# Designing a minibinder for mannose-1-phosphate guanylyltransferase 2 from Nitrososphaerota

Target sequence: MTIIRNSEIEPIQGNEGTSIKQFFHPHNTLERIGYSLAQFTLEPEKKSKLHKMKSSEIYYILEGKANLRINDNTMELEKDDSAYVPPNAKQSIENIGDGNLRFLCIVEPAWKAEDEIILE

Starting binder: MNLFERLVEALKKLFKTERAKKYLDDAEKKAGNSSDPKELWEEALKLARRFGIARASDEVLALYKEIRKAAQ

Backbone model:
């Protein structure tokens, strides 16, 4: 049984401009898991760079309000909303609230740096 | 420096908070006197989980993999 405690994970700056805590990943937990789970934070008025990911992704909003772009569509999300991003879709997320935006991403197959393409 | 010490030093370059530095210093003290490859890998795995090495850097990930290989 593997437990990851949020308070024990050190955050790192992501290539797309967010602060990231990597929770589950084949390289972090030794379990042969086919997907990865991470928590992301964006300060007010910040947004991630536009990027593509070879894997599919699910966003789940924990706190705050976001504009999520998927290809040519944009949608507002708030706490407890989720969204599916298909493989290779252009995506970016913007914090449109006055506090921190916190969200999870599930990435399947598990996130790899070579699968992420920054477009901006 | 041995592989474990190199891993600790690589992580110190990326994680600069007092909390991270203290954790890394303690890990180096605990494992720095060990020559047991399996003990070193177990300590490196604790670092991998705490610092999310999948996203840290190619250098960090490569050092971790070398430590794992040495323990097998």
């Amino acid at each position: 049984m593997t437990i990851i405690r949020n308070s024990e994970i050190e955050p790192i700056q992501g290539n797309e401009g967010t602060s990231i805590k990597q929770f589950f990943h084949p390289h972090n937990t030794l379990e042969r898991i086919g997907y990865s789970l991470a928590q992301f934070t964006l300060e007010p008025e910040k947004k991630s760079k536009l990027h593509k990911m070879k894997s599919s992704e699910i966003y789940y909003i924990l706190e705050g309000k976001a504009n999520l772009r998927i290809n040519d569509n944009t949608m507002e999300l708030e706490k407890d909303d989720s969204a599916y991003v298909p493989p290779n879709a252009k995506q970016s997320i913007e914090n449109i609230g006055d506090g921190n935006l916190r969200f999870l991403c599930i990435v399947e197959p598990a996130w790899k740096a070579e699968d992420e393409i920054i477009l901006e | 420096m041995n592989l474990f010490e190199r891993l600790v030093e690589a992580l110190k370059k990326l994680f600069k908070t007092e909390r991270a530095k203290k954790y890394l210093d303690d890990a180096e003290k605990k494992a720095g006197n060990s020559s047991d490859p399996k003990e070193l890998w177990e300590e490196a795995l604790k670092l991998a989980r705490r610092f999310g090495i999948a996203r840290a850097s190619d250098e960090v990930l490569a050092l971790y993999k070398e430590i794992r290989k040495a323990a097998q």

All structures and binding effects described here are computed, and none has been measured.

## F15I+R49L

How does the binder fare with F15I+R49L?

Prediction: This variant is expected to reduce affinity relative to the starting design, which remains the baseline (the best so far). Binder loop residue F15 had rested against target E10 and I12, while R49 in helix 3 only grazed the target. The variant cannot be placed reliably, so contacts offer no explanation.

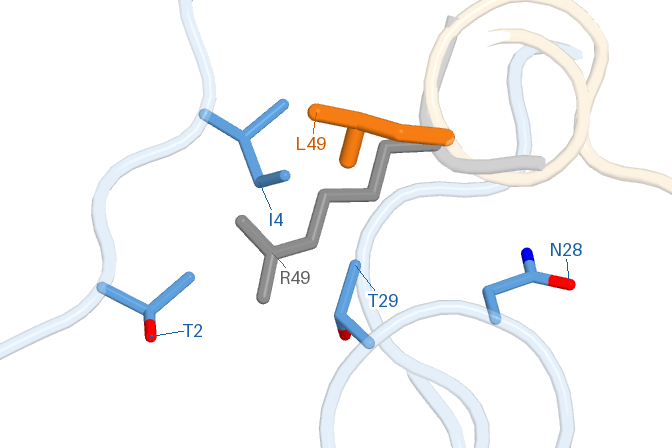
R49L near target T2, I4, N28 and T29, with the old side chain gray, the new one orange and target residues blue. Throughout, dashed lines are the polar contacts of just the one model drawn; the text counts only contacts that most of the models share.

## W41F+A48S

What does W41F+A48S do in helix 3?

Prediction: It is expected to enhance affinity, and both swaps enter the baseline. The smaller F41 still covers target L30, and S48, like the alanine, only brushes target H27 and N28. Binder L45 and R49 now engage target N28, while binder I53 and A54 lose their backbone hydrogen bonds to it. Helix 3 may sit more snugly, though neither swap can be credited alone.

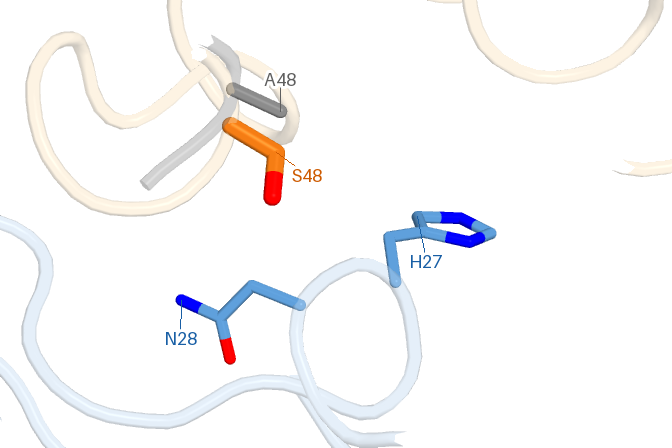
A48S beside target H27 and N28.

## A56P+K65L

How does A56P+K65L compare with the baseline?

Prediction: A large reduction in affinity is expected. Loop position 56 and helix 4 position 65 remain at the fringes of target I12 and H27, respectively. However, binder R68 loses hydrogen bonds to the backbone of target H27 and T29. Proline restricts backbone geometry and might shift helix 4.

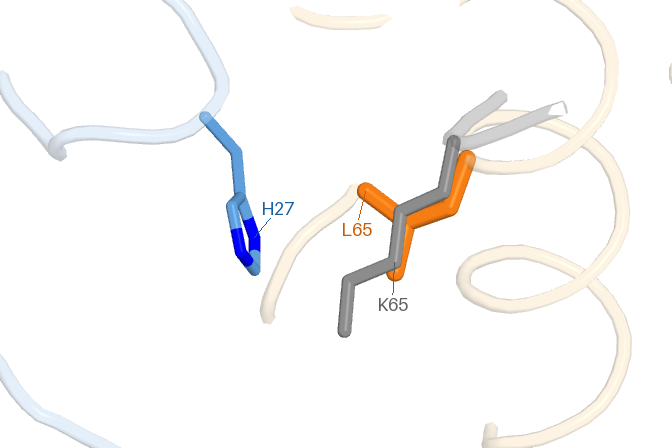
K65L next to target H27.

## F15Y+K65E

What follows from F15Y+K65E?

Prediction: The pair is predicted to be harmless but no improvement, so the baseline stays. Y15 keeps contact with target E10 but loses I12. E65 gains a hydrogen bond to target H27 and a salt bridge with target R32, which suits its negative charge. Gains and losses may cancel.

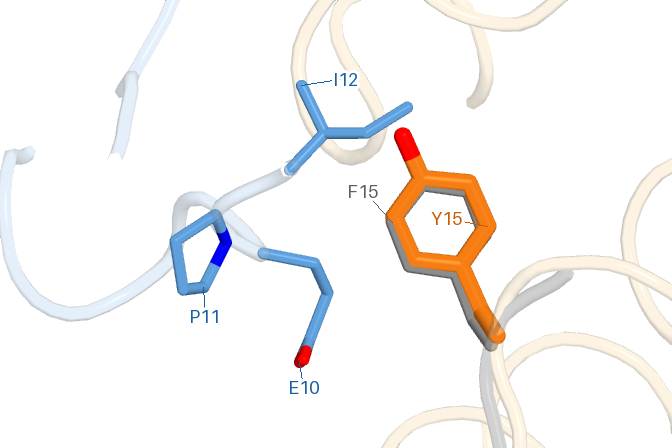
F15Y with target E10, P11 and I12.

## R19L+A54S

What is the effect of R19L+A54S?

Prediction: Affinity is expected to fall sharply. In binder helix 2, R19 had formed a hydrogen bond to the target S7 backbone and a salt bridge with target E10. Leucine can supply neither. Loop residue S54 lies against target H25 just as alanine did, so the missing arginine is the likelier cause.

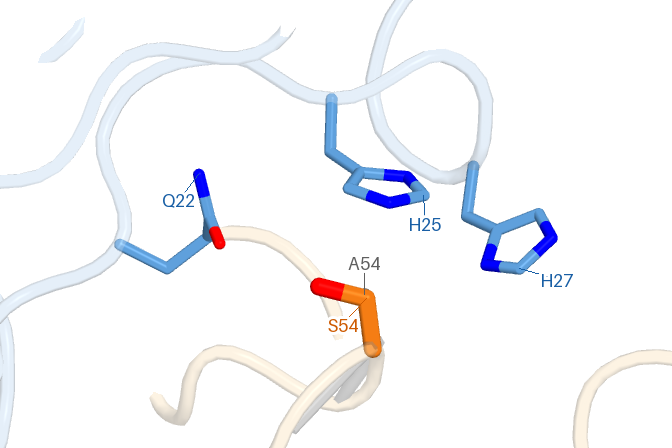
A54S near target Q22, H25 and H27.

## R19K+F41W

Where does R19K+F41W leave the binder?

Prediction: These swaps are predicted to be very harmful. K19 still bonds to the target S7 backbone but, despite its charge, loses the salt bridge with target E10. Binder W41 and L45 both come away from target L30, and binder R68 loses bonds to the target P26 and H27 backbone. The damage appears spread across the interface.

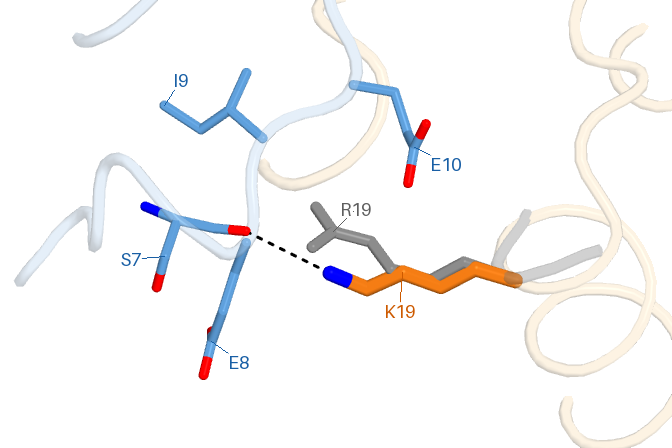
R19K alongside target S7, E8, I9 and E10.

## S48Y+K65H

What happens with S48Y+K65H?

Prediction: The variant is expected to reduce affinity greatly. Both original residues only skimmed target H27, with S48 also near target N28. Tyrosine may be too bulky there, but without a dependable model of the complex that remains a guess.

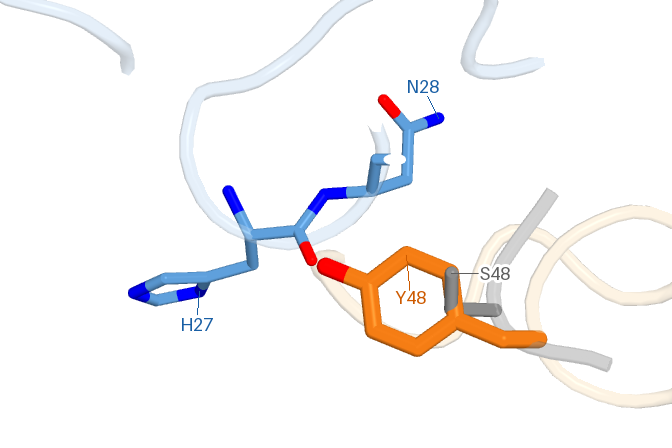
S48Y by target H27 and N28.

## R19M+F51D

How does R19M+F51D affect the design?

Prediction: It is predicted to be highly harmful. Binder R19 had paired with target E10, and F51 in helix 3 had leaned on the same glutamate. No reliable binding arrangement emerges, but removing a positive charge and adding a negative one near E10 plausibly causes repulsion.

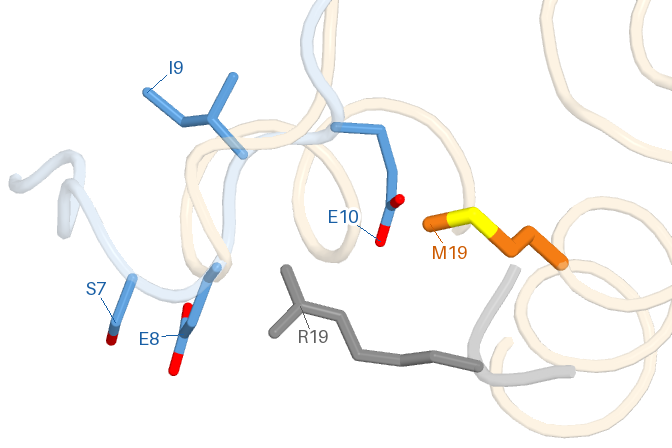
R19M, overlaid on the earlier design's pose, near target S7, E8, I9 and E10.

## L45T+R50N

What comes of L45T+R50N in helix 3?

Prediction: A steep drop in affinity is expected. Binder L45 had covered target N28 and L30, while R50 bonded to the target E8 backbone and formed a salt bridge with target E10. Shorter, neutral polar residues may replace neither role, although the variant's placement is too uncertain to tell.

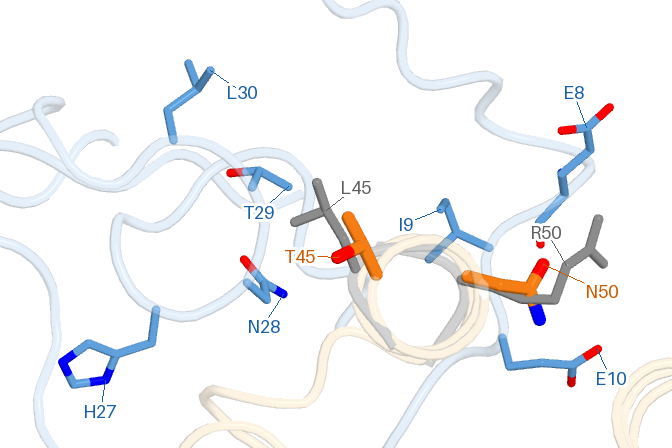
R50N and L45T with target E8 to E10 and H27 to L30.

## L45I+K65L

What does L45I+K65L change?

Prediction: This pair is predicted to be helpful and joins W41F+A48S in the baseline. I45 keeps contact with target N28 but gives up L30. L65 now nestles against target H27, whose ring offers a surface for a nonpolar side chain, and binder R68 gains a bond to the target L30 backbone. Since K65L also appeared in A56P+K65L, proline becomes the stronger suspect for that earlier loss.

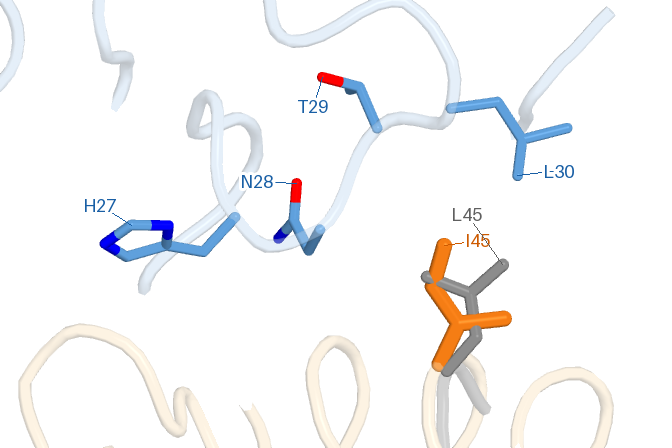
L45I beside target H27, N28, T29 and L30.

## R50V+R55K

How does R50V+R55K measure up?

Prediction: It is expected to reduce affinity substantially. V50 keeps the backbone-to-backbone hydrogen bond with target E10 but loses all of arginine's contacts with target E8, including a salt bridge. In the binder loop, K55 still touches target I20 and W111 and adds I12, but no longer bonds to Q22. Arginine's long reach and branched polar tip may matter at either position.

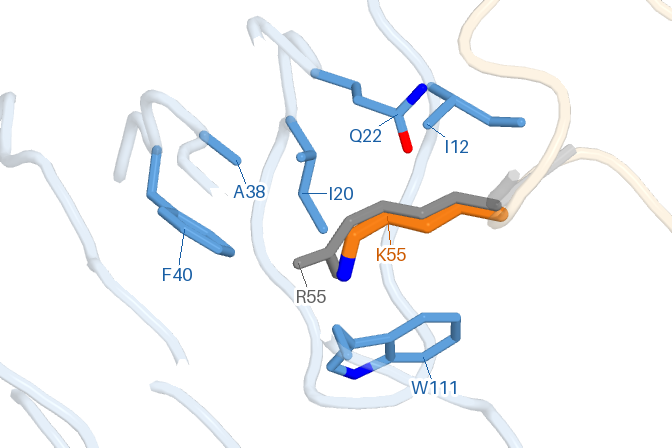
R55K among target I12, I20, Q22, A38, F40 and W111.

## R19K+I45L

What is the outcome of R19K+I45L?

Prediction: The combination is predicted to be harmful. L45 regains target L30, but K19 keeps only the bond to target S7, losing E8 and the E10 salt bridge. Binder R50 also loses its salt bridge with target E8. Again, lysine seems an incomplete substitute for R19.

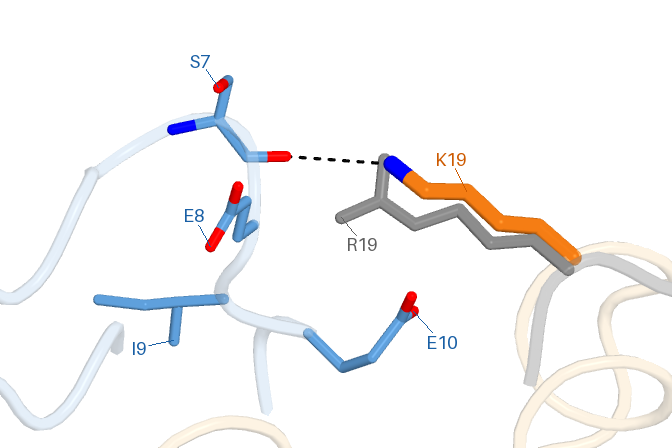
R19K facing target S7, E8, I9 and E10.

## F15Y+R68V

What does F15Y+R68V bring?

Prediction: Much lower affinity is expected. Y15 retains phenylalanine's contacts with target E10 and I12. In helix 4, R68 had hydrogen-bonded to the backbone of target P26, H27, T29 and L30, whereas V68 makes no lasting contact. F15Y was tolerated alongside K65E, which points toward R68V.

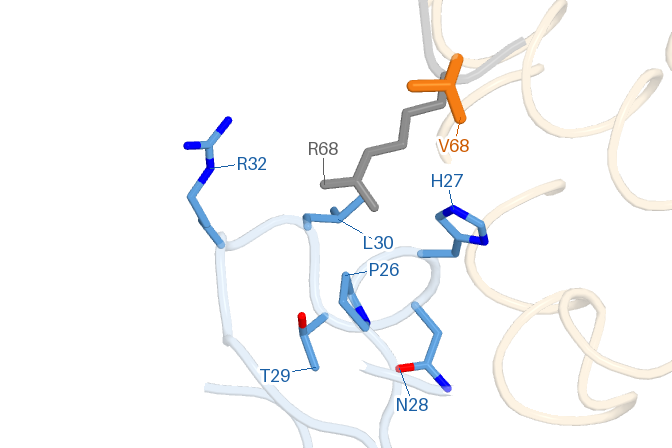
R68V opposite target P26 to L30 and R32.

## L61E+R68H

How does L61E+R68H play out in helix 4?

Prediction: Together they are expected to reduce affinity severely. E61 preserves leucine's contact with target H27 and adds a hydrogen bond. H68, however, only grazes target R32 and loses arginine's bonds to the target loop, probably because it is too short. Those bonds seem to outweigh the cost of placing R68 near the similarly charged R32.

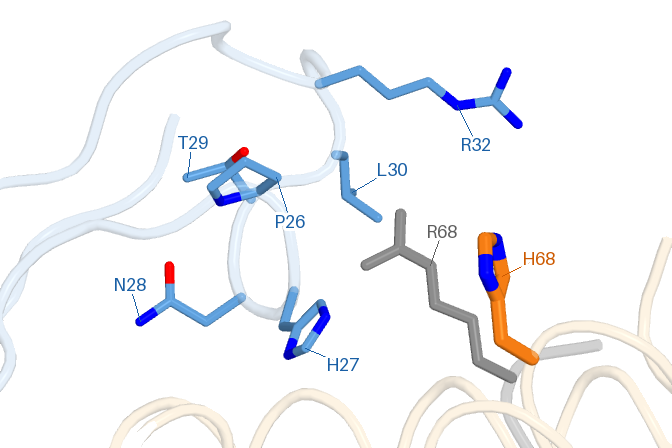
R68H near target P26 to L30 and R32.

## R49M+R55Q

What results from R49M+R55Q?

Prediction: This variant is predicted to be strongly harmful. Binder R49 had lain against target T2, I4 and N28 and bonded to the N28 backbone. Methionine cannot donate that bond and makes only glancing contact, while binder F41 and I45 also lose their packing. Q55 retains target I20, W111 and the Q22 hydrogen bond, so the clearer disruption is along helix 3.

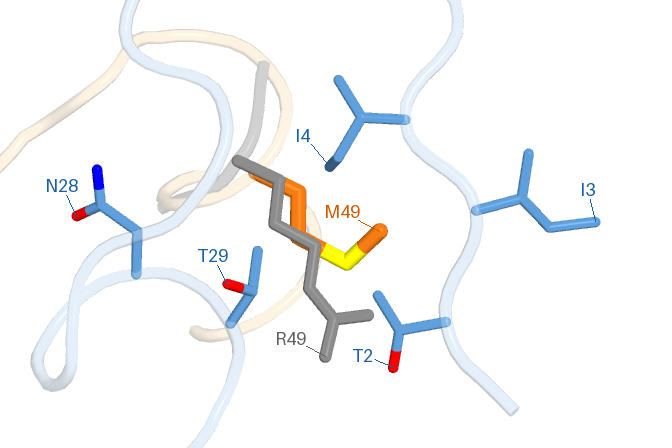
R49M with target T2, I3, I4, N28 and T29.

## I45S+L65I

How does the design respond to I45S+L65I?

Prediction: Its expected affinity drops considerably. S45 lets go of target N28, and I65 of target H27. Binder S48 picks up hydrogen bonds to target N28, but binder R49 loses its own, and F41 leaves target L30. Serine may be too small, and isoleucine wrongly branched, to preserve the fit.

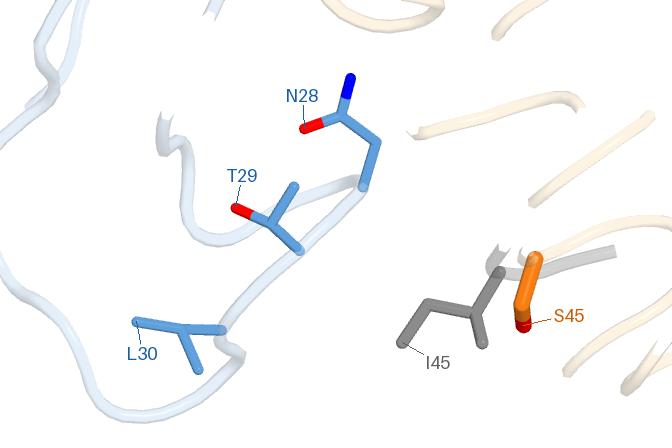
I45S near target N28, T29 and L30.

## R50K+A54F

What difference does R50K+A54F make?

Prediction: The swaps are expected to reduce affinity by a wide margin. K50 keeps the bonds to the target E8 and E10 backbone but loses the E8 salt bridge. F54 spreads beyond target H25 onto Q22, H27 and N28, while binder L61 loses target H27. The ring may be crowding out an existing contact.

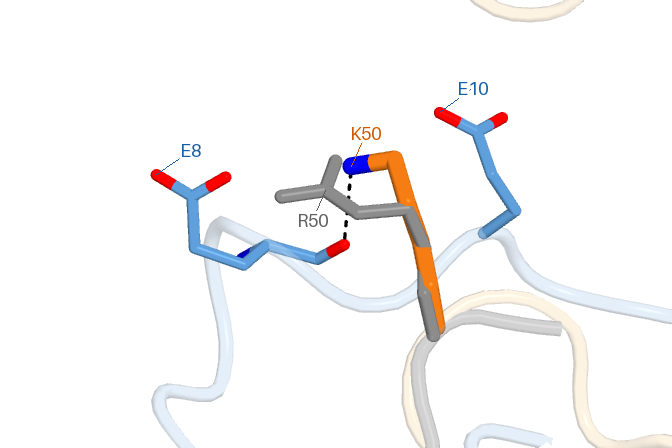
R50K beside target E8 and E10.

## F15L+G52V

What is the result of F15L+G52V?

Prediction: The pair is predicted to be very harmful. L15 loses phenylalanine's hold on target E10 and I12. V52 presses on target I12 and Q22, which glycine only approached, but binder R55 stops packing against Q22. Valine might also strain a loop that relies on glycine's flexibility.

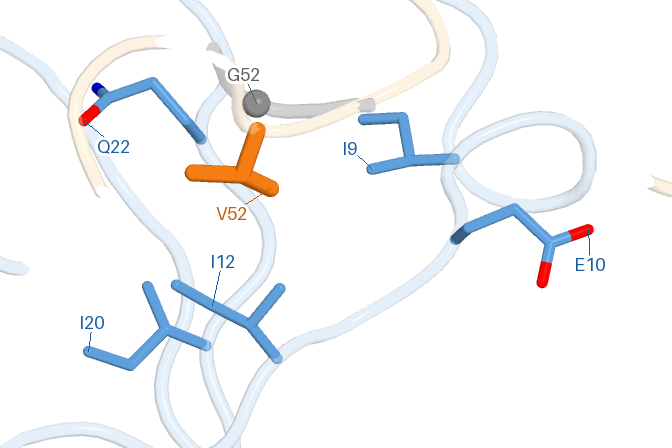
G52V amid target I9, E10, I12, I20 and Q22.

## The final design

The best design carries W41F+L45I+A48S+K65L. It is expected to bind far more strongly than the starting binder, and its interface is modelled with confidence.

Final binder: MNLFERLVEALKKLFKTERAKKYLDDAEKKAGNSSDPKELFEEAIKLSRRFGIARASDEVLALYLEIRKAAQ

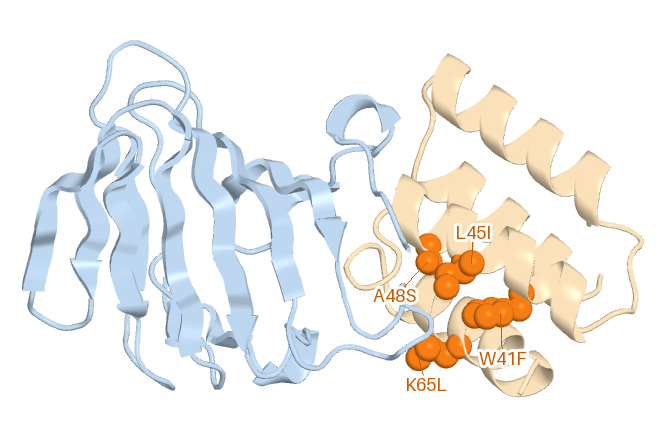
The whole final complex, with the target pale blue, the binder pale orange and side chains that differ from the start as orange spheres.

## What this target wants

Because swaps came in pairs, preferences at single positions are inferences. The predictions favor arginine at binder positions 19 and 50, facing acidic target E8 and E10, and at 49 and 68, bonding to the backbone of the target P26 to L30 loop. They also favor R55 against target I20, Q22 and W111.

Around that target loop, they favor well-fitted nonpolar side chains: binder F41 on L30, I45 on N28, and L61 and L65 on H27, which binder Y64 also engages. Glutamate appears tolerable at binder position 65. Aromatic rings suit binder positions 15 and 51, beside target E10.

The predictions argue against replacing those arginines, even with lysine, and against added negative charge near target E10. In the binder, they also discourage small polar residues at 45, bulky ones at 48, 52 or 54, and proline at 56.